The target is a chemotaxis protein from Pseudomonas.

Target sequence: MSNATRNQMAVVLNQLDELRGSVNELFRLELAEVTELTGHQTVDDKQSIAQCFATLEASIVDMEQTLAMLAEATEQRGAV

Starting antibody Fv, numbered sequentially along each chain: VH: QITLKESGPTLVKPTQTLTLTCTVSGFSVVLYKMHWIRQPPGKALEWLGVIKFFDDKKYNAAFMSRLTITKDNSKNQVVLTMNNMDPVDTATYYCARDASSVYLFDYWGQGTLVTVSS VL: DIQMTQSPSSLSASVGDRVTITCKASQDLILYLAWYQQKPGKAPKLLIYDAFSRHTGVPDRFSGSGYGTDFTFTISSLQPEDIATYFCQQTYKIPLTFGQGTKLEIK

Structure prediction before any mutation:
């Protein structure tokens, strides 16, 4: 793997970390709004919101894992 | 079936270096962040560090000066090295897999008790 | 570092009782809080993640709730096999930190 390629993968990983932080902040804001508007009555709304954000987090992890697979494959091709 | 197993010495003398190996089966250490966590007898768990994708590492500041975590992708292993052991480092040492959520441990090794004494 | 304060430190209850354990964080975790069960000489077992989600295969009697800094873990009807130490973990920031545990015994 070239230095340029390795550096760009690191950039993408840093951007995913920043995205994770932004998703967490959005999650906090959405939960606060549901609690404020519905009071303590709507457990299903909180669970539905949490499931959406769990899916977003899982997507970020999937991208990190895909980059790791790509990096491994590129190093194996480099050996040929 | 996913398994993690810690191996290494169970008795270490003060000032010696501890090396523990976590051998993983059922998934690739390339695709998961791997953690080391310890539990002193009768006390709370202490997080030691993580090795992430591309060998990016984060260590607990309390152990940073004497702690190294590496992985061997070809052997599917994660290695903990801890210098200058002291009797207060007596604990059960675990390796753990980070789940699809960040910093969540869905699979743990069985643990290995390391005793540090003269 | 995020401090995790768990209470009570020990608890004795009868089979069939409702058991409640609390965990308080020194910082806002949103929902990034997990609960583990640990039996003597064994590794921890994940029960609850994201404050309220049951991990695969965890019985319905185990539940979690809370938001922000105050979290609760509940066993709705205590069973003999639930003798263990239970502890919380914040899953939000490194260094990852754990509650000191609640030792649950059956009287």
């Amino acid at each position: 793997m070239s230095n340029a390629t390795r550096n760009q993968m690191a950039v993408v990983l840093n951007q995913l970390d920043e995205l994770r932080g932004s998703v967490n902040e959005l999650f906090r804001l959405e939960l606060a709004e549901v609690t404020e508007l519905t009071g303590h009555q709507t457990v299903d709304d909180k669970q539905s919101i949490a499931q959406c954000f769990a899916t977003l987090e899982a997507s970020i992890v999937d991208m990190e894992q895909t980059l790791a697979m790509l990096a491994e494959a590129t190093e194996q091709r480099g050996a040929v | 079936q996913i398994t993690l197993k810690e191996s290494g010495p169970t008795l270490v003398k003060p000032t010696q270096t501890l090396t523990l190996t976590c051998t993983v089966s059922g998934f690739s250490v390339v695709l998961y962040k791997m953690h080391w966590i310890r539990q002193p007898p009768g006390k709370a768990l202490e997080w030691l560090g993580v090795i992430k994708f591309f060998d990016d590492k984060k260590y607990n500041a309390a152990f940073m000066s004497r702690l190294t975590i590496t992985k061997d992708n070809s052997k599917n292993q994660v290695v903990l090295t801890m210098n200058n052991m002291d009797p207060v480092d007596t604990a059960t040492y675990y390796c753990a897999r980070d789940a699809s959520s960040v910093y969540l441990f869905d699979y743990w090794g069985q643990g290995t008790l390391v005793t540090v004494s003269s | 570092d995020i401090q995790m304060t768990q209470s009570p430190s020990s608890l004795s209850a009868s089979v069939g009782d409702r058991v409640t354990i609390t965990c308080k964080a020194s910082q806002d975790l949103i929902l990034y809080l997990a609960w583990y069960q640990q039996k003597p000489g064994k590794a921890p077992k994940l029960l609850i993640y994201d404050a309220f989600s049951r991990h695969t295969g965890v019985p319905d009697r185990f539940s979690g709730s809370g938001y922000g800094t105050d979290f609760t873990f509940t066993i709705s009807s205590l069973q003999p096999e639930d003798i263990a130490t239970y502890f919380c973990q914040q899953t939000y920031k490194i260094p990852l930190t754990f509650g000191q545990g609640t030792k649950l015994e059956i009287k």

Every structure and every effect on binding described here comes from computation, not from experiment.

## Step 1: VL Y32E

Problem: What is the predicted binding consequence of VL Y32E, in CDR-L1?

Solution: Reduced binding. The tyrosine hydrogen-bonds to target N24 and rests against both N24 and F27. With glutamate, the model cannot place the antibody reliably. A short, negative side chain is probably a poor substitute for a ring beside F27. The tyrosine stays.

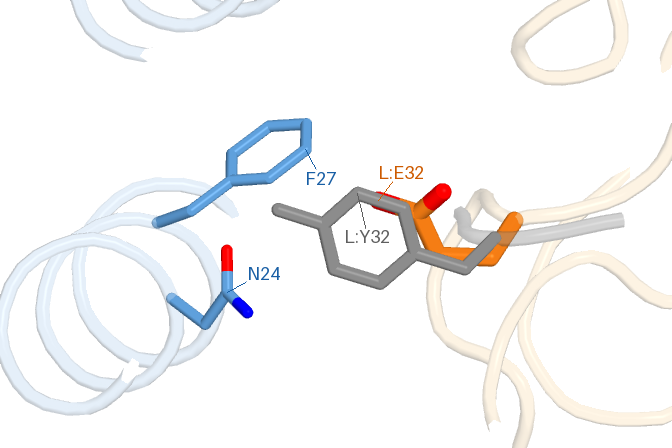
VL Y32E, with the old side chain in gray, the new one in orange, and target N24 and F27 in blue. These views use one predicted model apiece and draw its polar contacts as dashes; a bond that most other predictions lack is treated as absent in the text.

## Step 2: VL Y32R

Problem: Does VL Y32R make the antibody a weaker binder?

Solution: No, predicted binding is about unchanged. Arginine preserves the hydrogen bond to target N24 and the contact with F27. Its long chain and flat, hydrogen-bonding tip seem to do much of the tyrosine's job. With nothing gained, the parent sequence (the best design so far) stands.

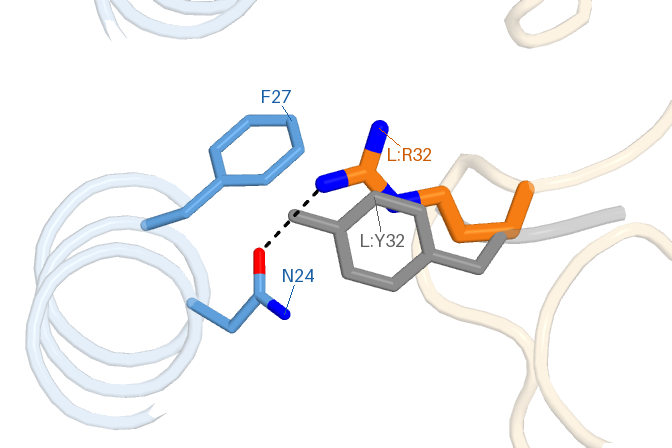
VL Y32R beside target N24 and F27.

## Step 3: VH S100L

Problem: Is VH S100L, in CDR-H3, expected to hurt or help binding?

Solution: Neither. Serine only grazes target E57, A58 and V61, and leucine is just as marginal against V61 and Q65. Nearby VH V102 picks up a contact with target E57, but the added bulk apparently finds little to grip. Serine stays.

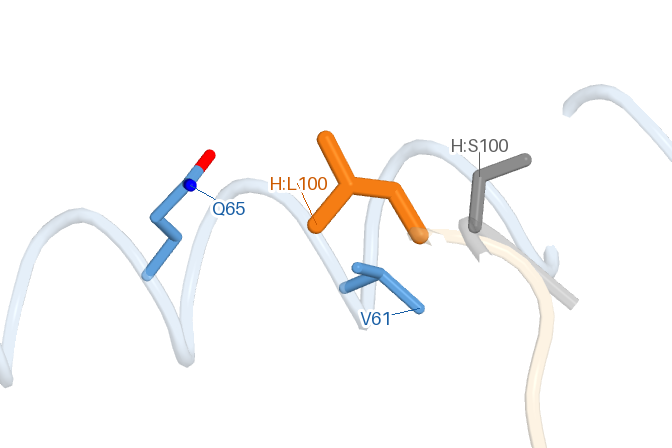
VH S100L with target V61 and Q65.

## Step 4: VL Y32Q

Problem: If VL Y32Q goes into the antibody, is the modelled complex more or less stable?

Solution: Less stable. No dependable binding geometry emerges, so the explanation is an inference. Glutamine can form hydrogen bonds, but it may lack the reach and broad surface that tyrosine and arginine offer target N24 and F27. The mutation is dropped.

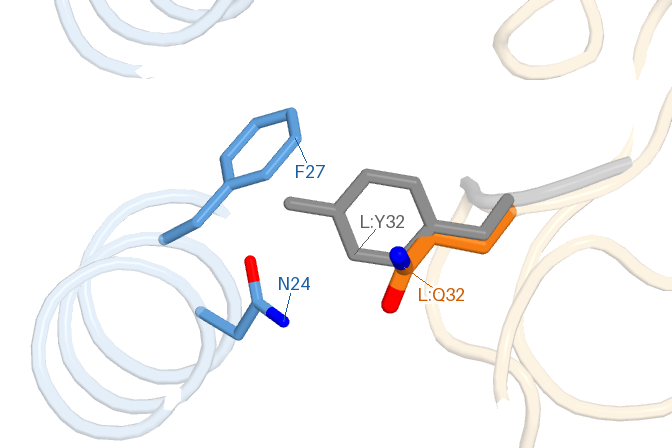
VL Y32Q, overlaid on the parent's pose, with target N24 and F27.

## Step 5: VL I30V

Problem: What does VL I30V, in CDR-L1, mean for binding?

Solution: Reduced binding is predicted. Isoleucine lies against target F27 and R28, whereas the valine variant's position on the target is uncertain. Valine is just one carbon smaller, which suggests that this patch needs the full length of isoleucine. The parent sequence is unchanged.

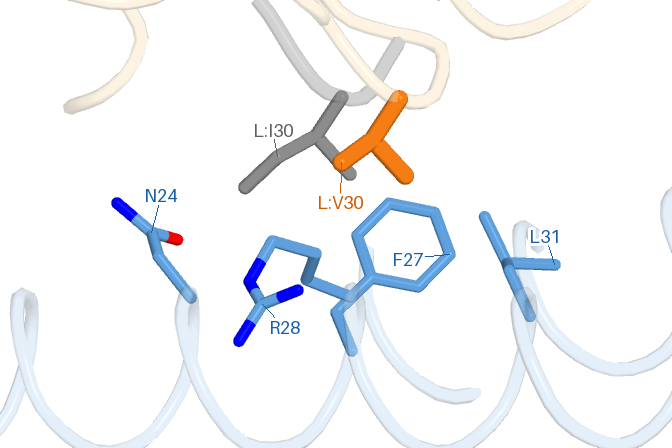
VL I30V among target N24, F27, R28 and L31.

## Step 6: VL Y32S

Problem: Is VL Y32S predicted to make the antibody a weaker binder?

Solution: Yes, weaker. The model settles on no convincing arrangement of the complex. Serine has a hydroxyl, like tyrosine, but probably holds it too close to the backbone to reach target N24, and offers little to cover F27. Tyrosine is retained.

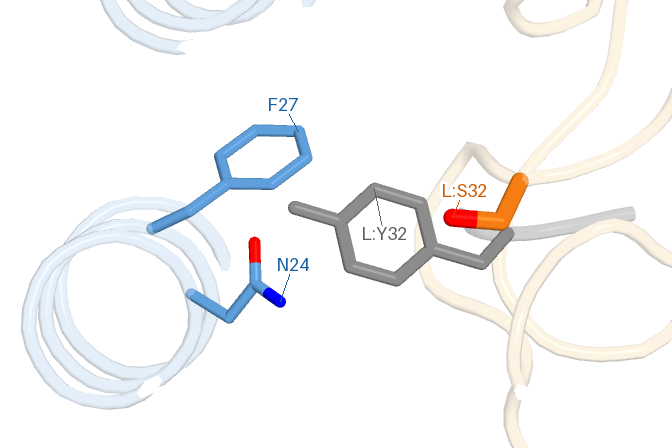
VL Y32S next to target N24 and F27.

## Step 7: VH F53L

Problem: Does VH F53L, in CDR-H2, hurt or help predicted binding?

Solution: Neither. Phenylalanine spans target E64, Q65 and A68, while leucine keeps only E64. Elsewhere, framework residue VL Y67 gains a contact with target K46. The ring appears dispensable in this setting, but removing it brings no benefit, so it stays.

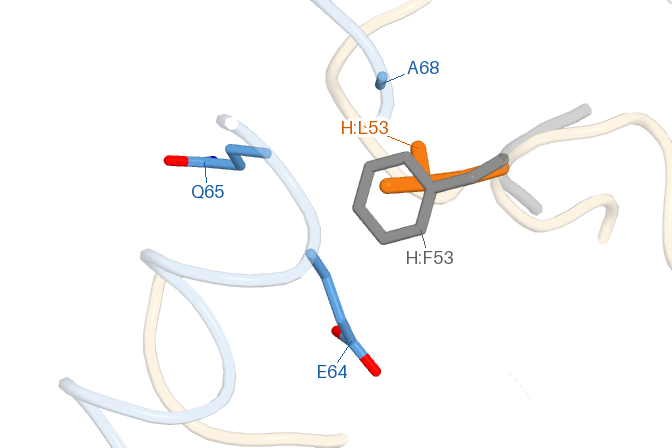
VH F53L with target E64, Q65 and A68.

## Step 8: VH F54L

Problem: With VH F54L in CDR-H2, would the complex be more or less stable?

Solution: More stable, by prediction. Phenylalanine touches a hydrophobic patch made of target M9, L13, L67 and A71. Leucine keeps only M9 and L13, but its neighbours gain: VH K52 forms a salt bridge with target D17, and VH F53 reaches target L13. The smaller side chain may let the loop sit more snugly. VH F54L joins the parent sequence.

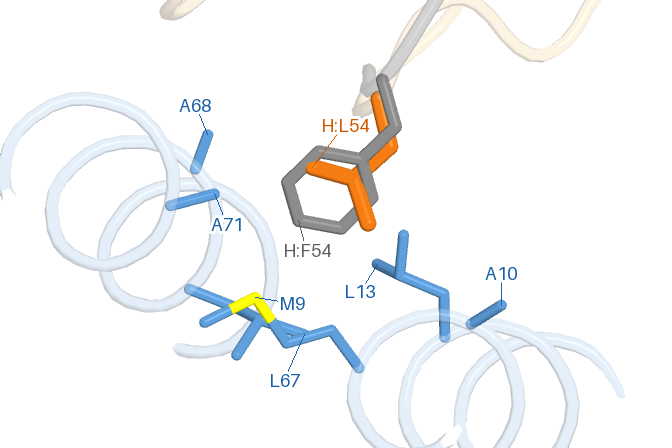
VH F54L among target M9, A10, L13, L67, A68 and A71.

## Step 9: VL L29I

Problem: What is the computed effect of VL L29I, in CDR-L1?

Solution: Essentially unaltered binding. Neither leucine nor its isomer makes lasting contact with the target, so the swap plausibly has little to act on. Leucine stays.

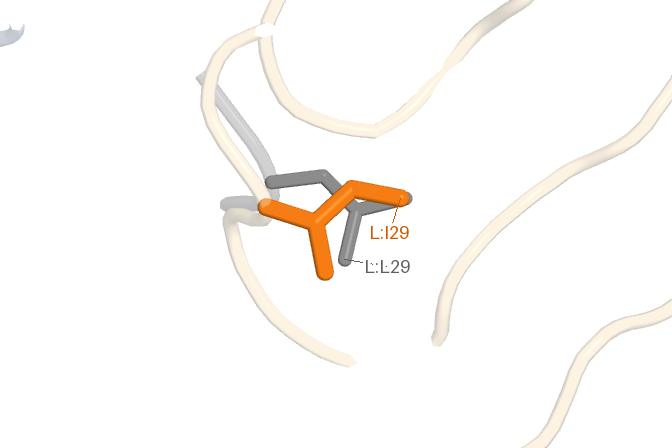
VL L29I, with no target residue close enough to draw.

## Step 10: VL F52I

Problem: Does VL F52I, in CDR-L2, weaken binding?

Solution: No, modelled binding is much the same. Phenylalanine leans on target Q47 and A50, and isoleucine holds on to Q47 alone. The A50 contact seems to contribute little. The parent sequence keeps phenylalanine.

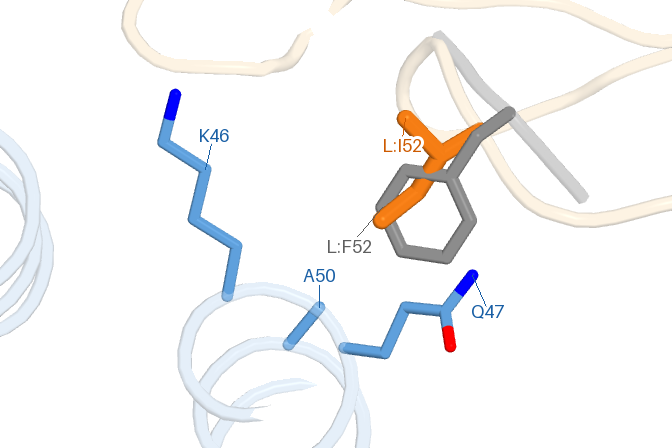
VL F52I beside target K46, Q47 and A50.

## Step 11: VH F53Y and VH S101R

Problem: Do VH F53Y, in CDR-H2, and VH S101R, in CDR-H3, together hurt or help binding?

Solution: They are predicted to help. Tyrosine retains the ring's contacts with target L13, E64 and A68, losing Q65. Where serine only brushes target E57 and V61, arginine lies against A54 and forms a salt bridge with E57. That charge pairing is an appealing explanation, but neither mutation is tested alone. Both are carried forward.

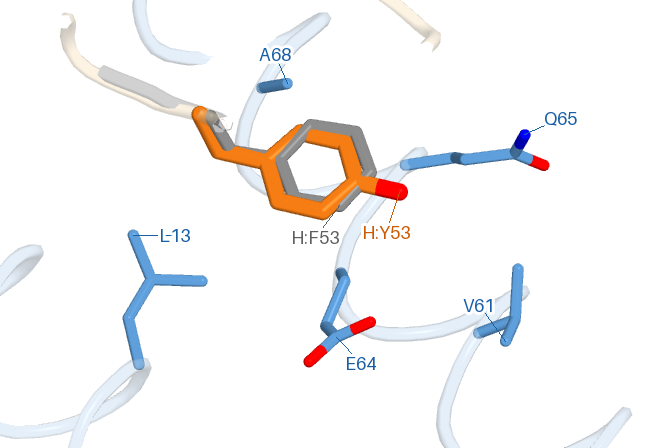
VH F53Y with target L13, V61, E64, Q65 and A68.

## Step 12: VH S100Y

Problem: If VH S100Y is added, is the predicted complex more or less stable?

Solution: About equally stable. Tyrosine, like serine, merely skims target V61. As with leucine earlier, a larger side chain seems to find no useful surface here. Serine remains.

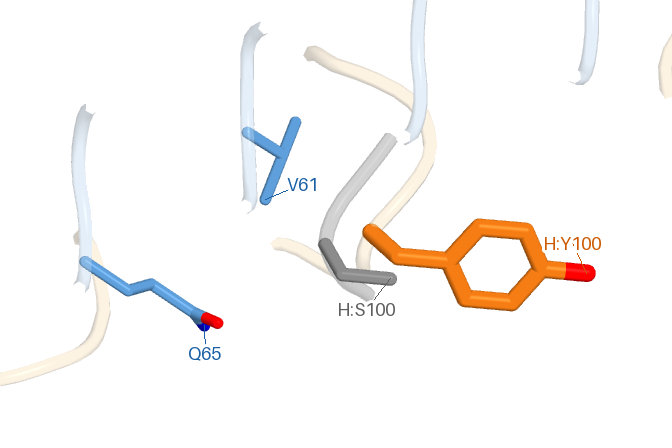
VH S100Y near target V61 and Q65.

## Step 13: VH L54E

Problem: What is the binding consequence of VH L54E?

Solution: Greatly reduced binding is predicted. Leucine nestles against target M9 and L13, while the glutamate variant yields no trustworthy model of the complex. The likely cause is the cost of pulling a charge out of water and onto a hydrophobic patch. Leucine stays.

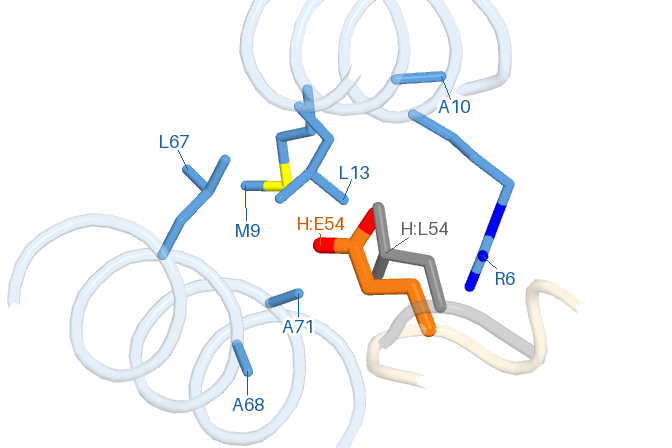
VH L54E, overlaid on the parent's pose, with target R6, M9, A10, L13, L67, A68 and A71.

## Step 14: VH L54Y and VL F52L

Problem: Do VH L54Y and VL F52L make the antibody a weaker binder?

Solution: Yes, weaker in the prediction. The tyrosine keeps target M9 and L13 and adds A71, but VH K52 loses its salt bridge to target D17 and VH Y53 loses target L13. The new VL leucine keeps target Q47 and trades A50 for K46, while VL Y67 gains target T35.

The CDR-H2 losses undo the gains of step 8, hinting that a ring at VH 54 crowds the loop, though the two mutations cannot be separated. Neither is kept.

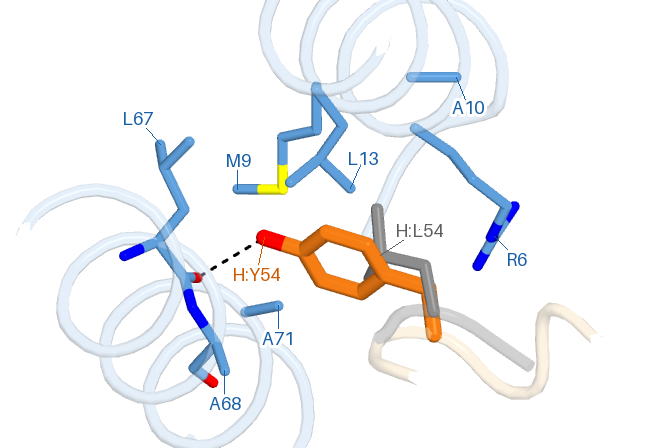
VH L54Y among target R6, M9, A10, L13, L67, A68 and A71.

## Step 15: VH Y53L

Problem: Is VH Y53L expected to hurt or help binding?

Solution: It hurts. Leucine keeps target E64 and A68 but loses L13, and VH D56 ends up near the likewise negative target D17. Leucine is tolerated here in step 7, where the ring it replaces has no L13 contact to lose. The ring may therefore matter only once VH L54 is in place. Tyrosine stays.

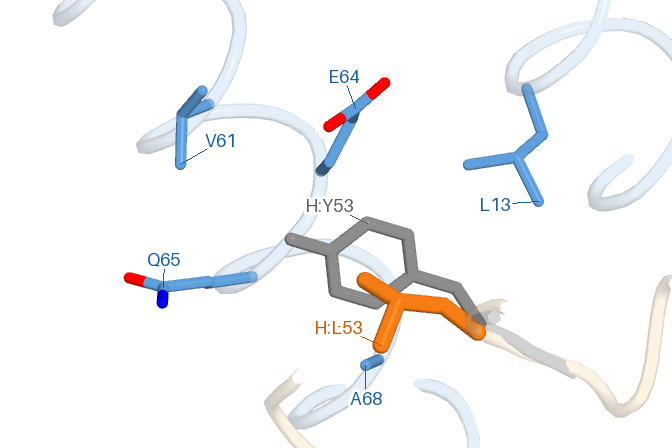
VH Y53L with target L13, V61, E64, Q65 and A68.

## Step 16: VH Y53D and VH R101G

Problem: With VH Y53D and VH R101G, would the complex be more or less stable?

Solution: Far less stable, as modelled. Aspartate hardly reaches target L13 and A68 and gives up E64, which may repel it. Glycine loses target A54 and the E57 salt bridge, leaving only a glancing contact with R20. A salt bridge from VH K33 to target E64 and a contact from VH S100 to target V61 do not compensate. Either mutation could account for much of the loss, and both are dropped.

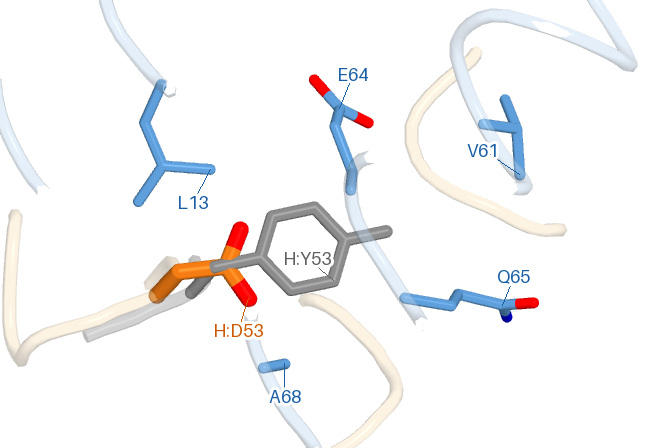
VH Y53D beside target L13, V61, E64, Q65 and A68.

## Step 17: VH F105L

Problem: What does VH F105L, in CDR-H3, do to predicted binding?

Solution: It enhances binding. Neither side chain holds a contact with the target. Elsewhere, VL Y67 now rests on target T35 and hydrogen-bonds to it, while the salt bridge from VH K52 to target D17 disappears. These contacts do not clearly explain the gain, which may come from a shift in the loop or in how VH and VL fit together. The mutation enters the parent sequence.

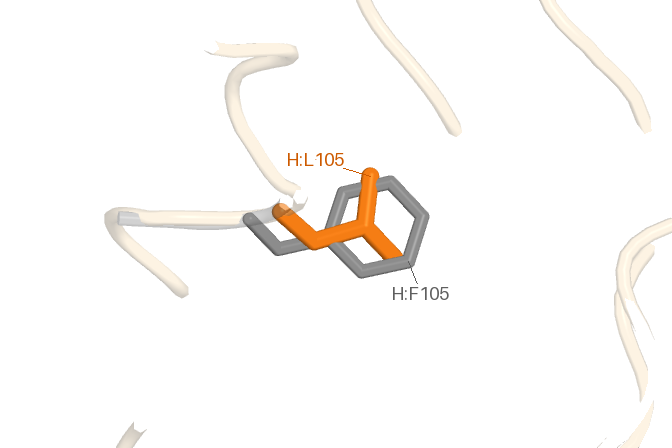
VH F105L, with no target residue near enough to show.

## Step 18: VH D98S

Problem: Does VH D98S, in CDR-H3, make the antibody a weaker binder?

Solution: No, it is predicted to be a stronger one. Neither aspartate nor serine steadily touches the target. However, VH R101 gains a backbone hydrogen bond to target E57, VH V102 meets target R20, and VH K52 regains its salt bridge with target D17. Removing the charge may let CDR-H3 adopt a better-fitting shape. The mutation is kept.

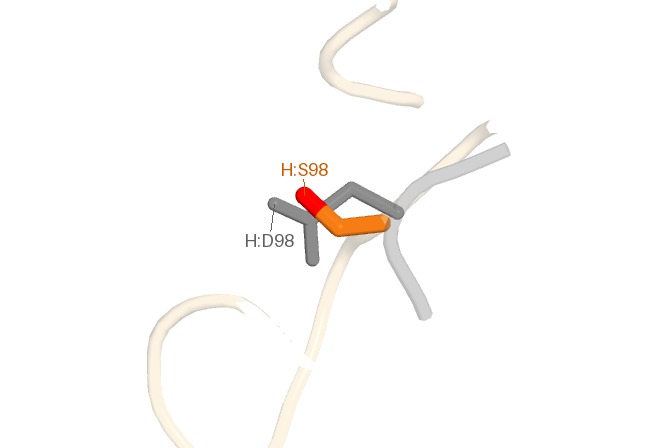
VH D98S, with no target residue within drawing range.

## What this target wants from a binder

The best design combines VH F53Y, F54L, D98S, S101R and F105L with an unchanged VL. It is predicted to bind far better than the starting design, and its interface is modelled with confidence.

Final sequence: VH: QITLKESGPTLVKPTQTLTLTCTVSGFSVVLYKMHWIRQPPGKALEWLGVIKYLDDKKYNAAFMSRLTITKDNSKNQVVLTMNNMDPVDTATYYCARSASRVYLLDYWGQGTLVTVSS VL: DIQMTQSPSSLSASVGDRVTITCKASQDLILYLAWYQQKPGKAPKLLIYDAFSRHTGVPDRFSGSGYGTDFTFTISSLQPEDIATYFCQQTYKIPLTFGQGTKLEIK

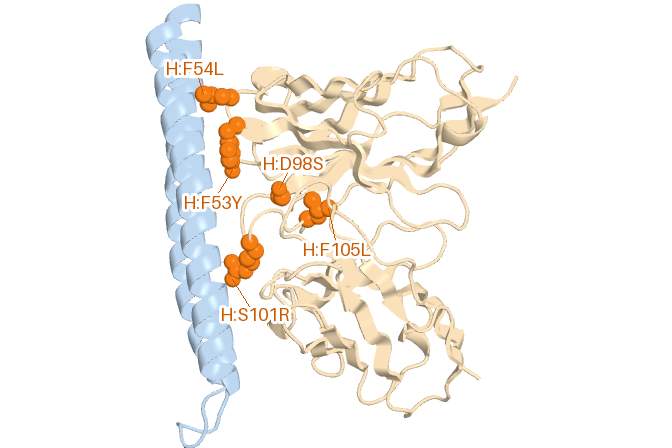
The final complex, with the target in pale blue, the antibody in pale orange, and side chains that differ from the start as orange spheres.

On this helical surface, the predictions favor a CDR-H2 with leucine at VH 54, against target M9 and L13, beside an aromatic residue at VH 53 that spans target L13, E64 and A68. In CDR-H3 they favor arginine at VH 101, by target A54 and E57, although it is only tested alongside changes at VH 53. Serine at VH 98 and leucine at VH 105 appear to help indirectly.

In CDR-L1, the predictions favor isoleucine at VL 30, against target F27 and R28. VL 32 calls for a large hydrogen-bonding side chain, tyrosine or arginine, that can serve both target N24 and F27. The single swaps tried at VH 100, VL 29 and VL 52 make little difference.

The predictions argue most strongly against an acid on the hydrophobic patch at VH 54, and against combining aspartate at VH 53 with glycine at VH 101. Shorter side chains at VL 30 and VL 32 are also best avoided, as, probably, is a bulky ring at VH 54.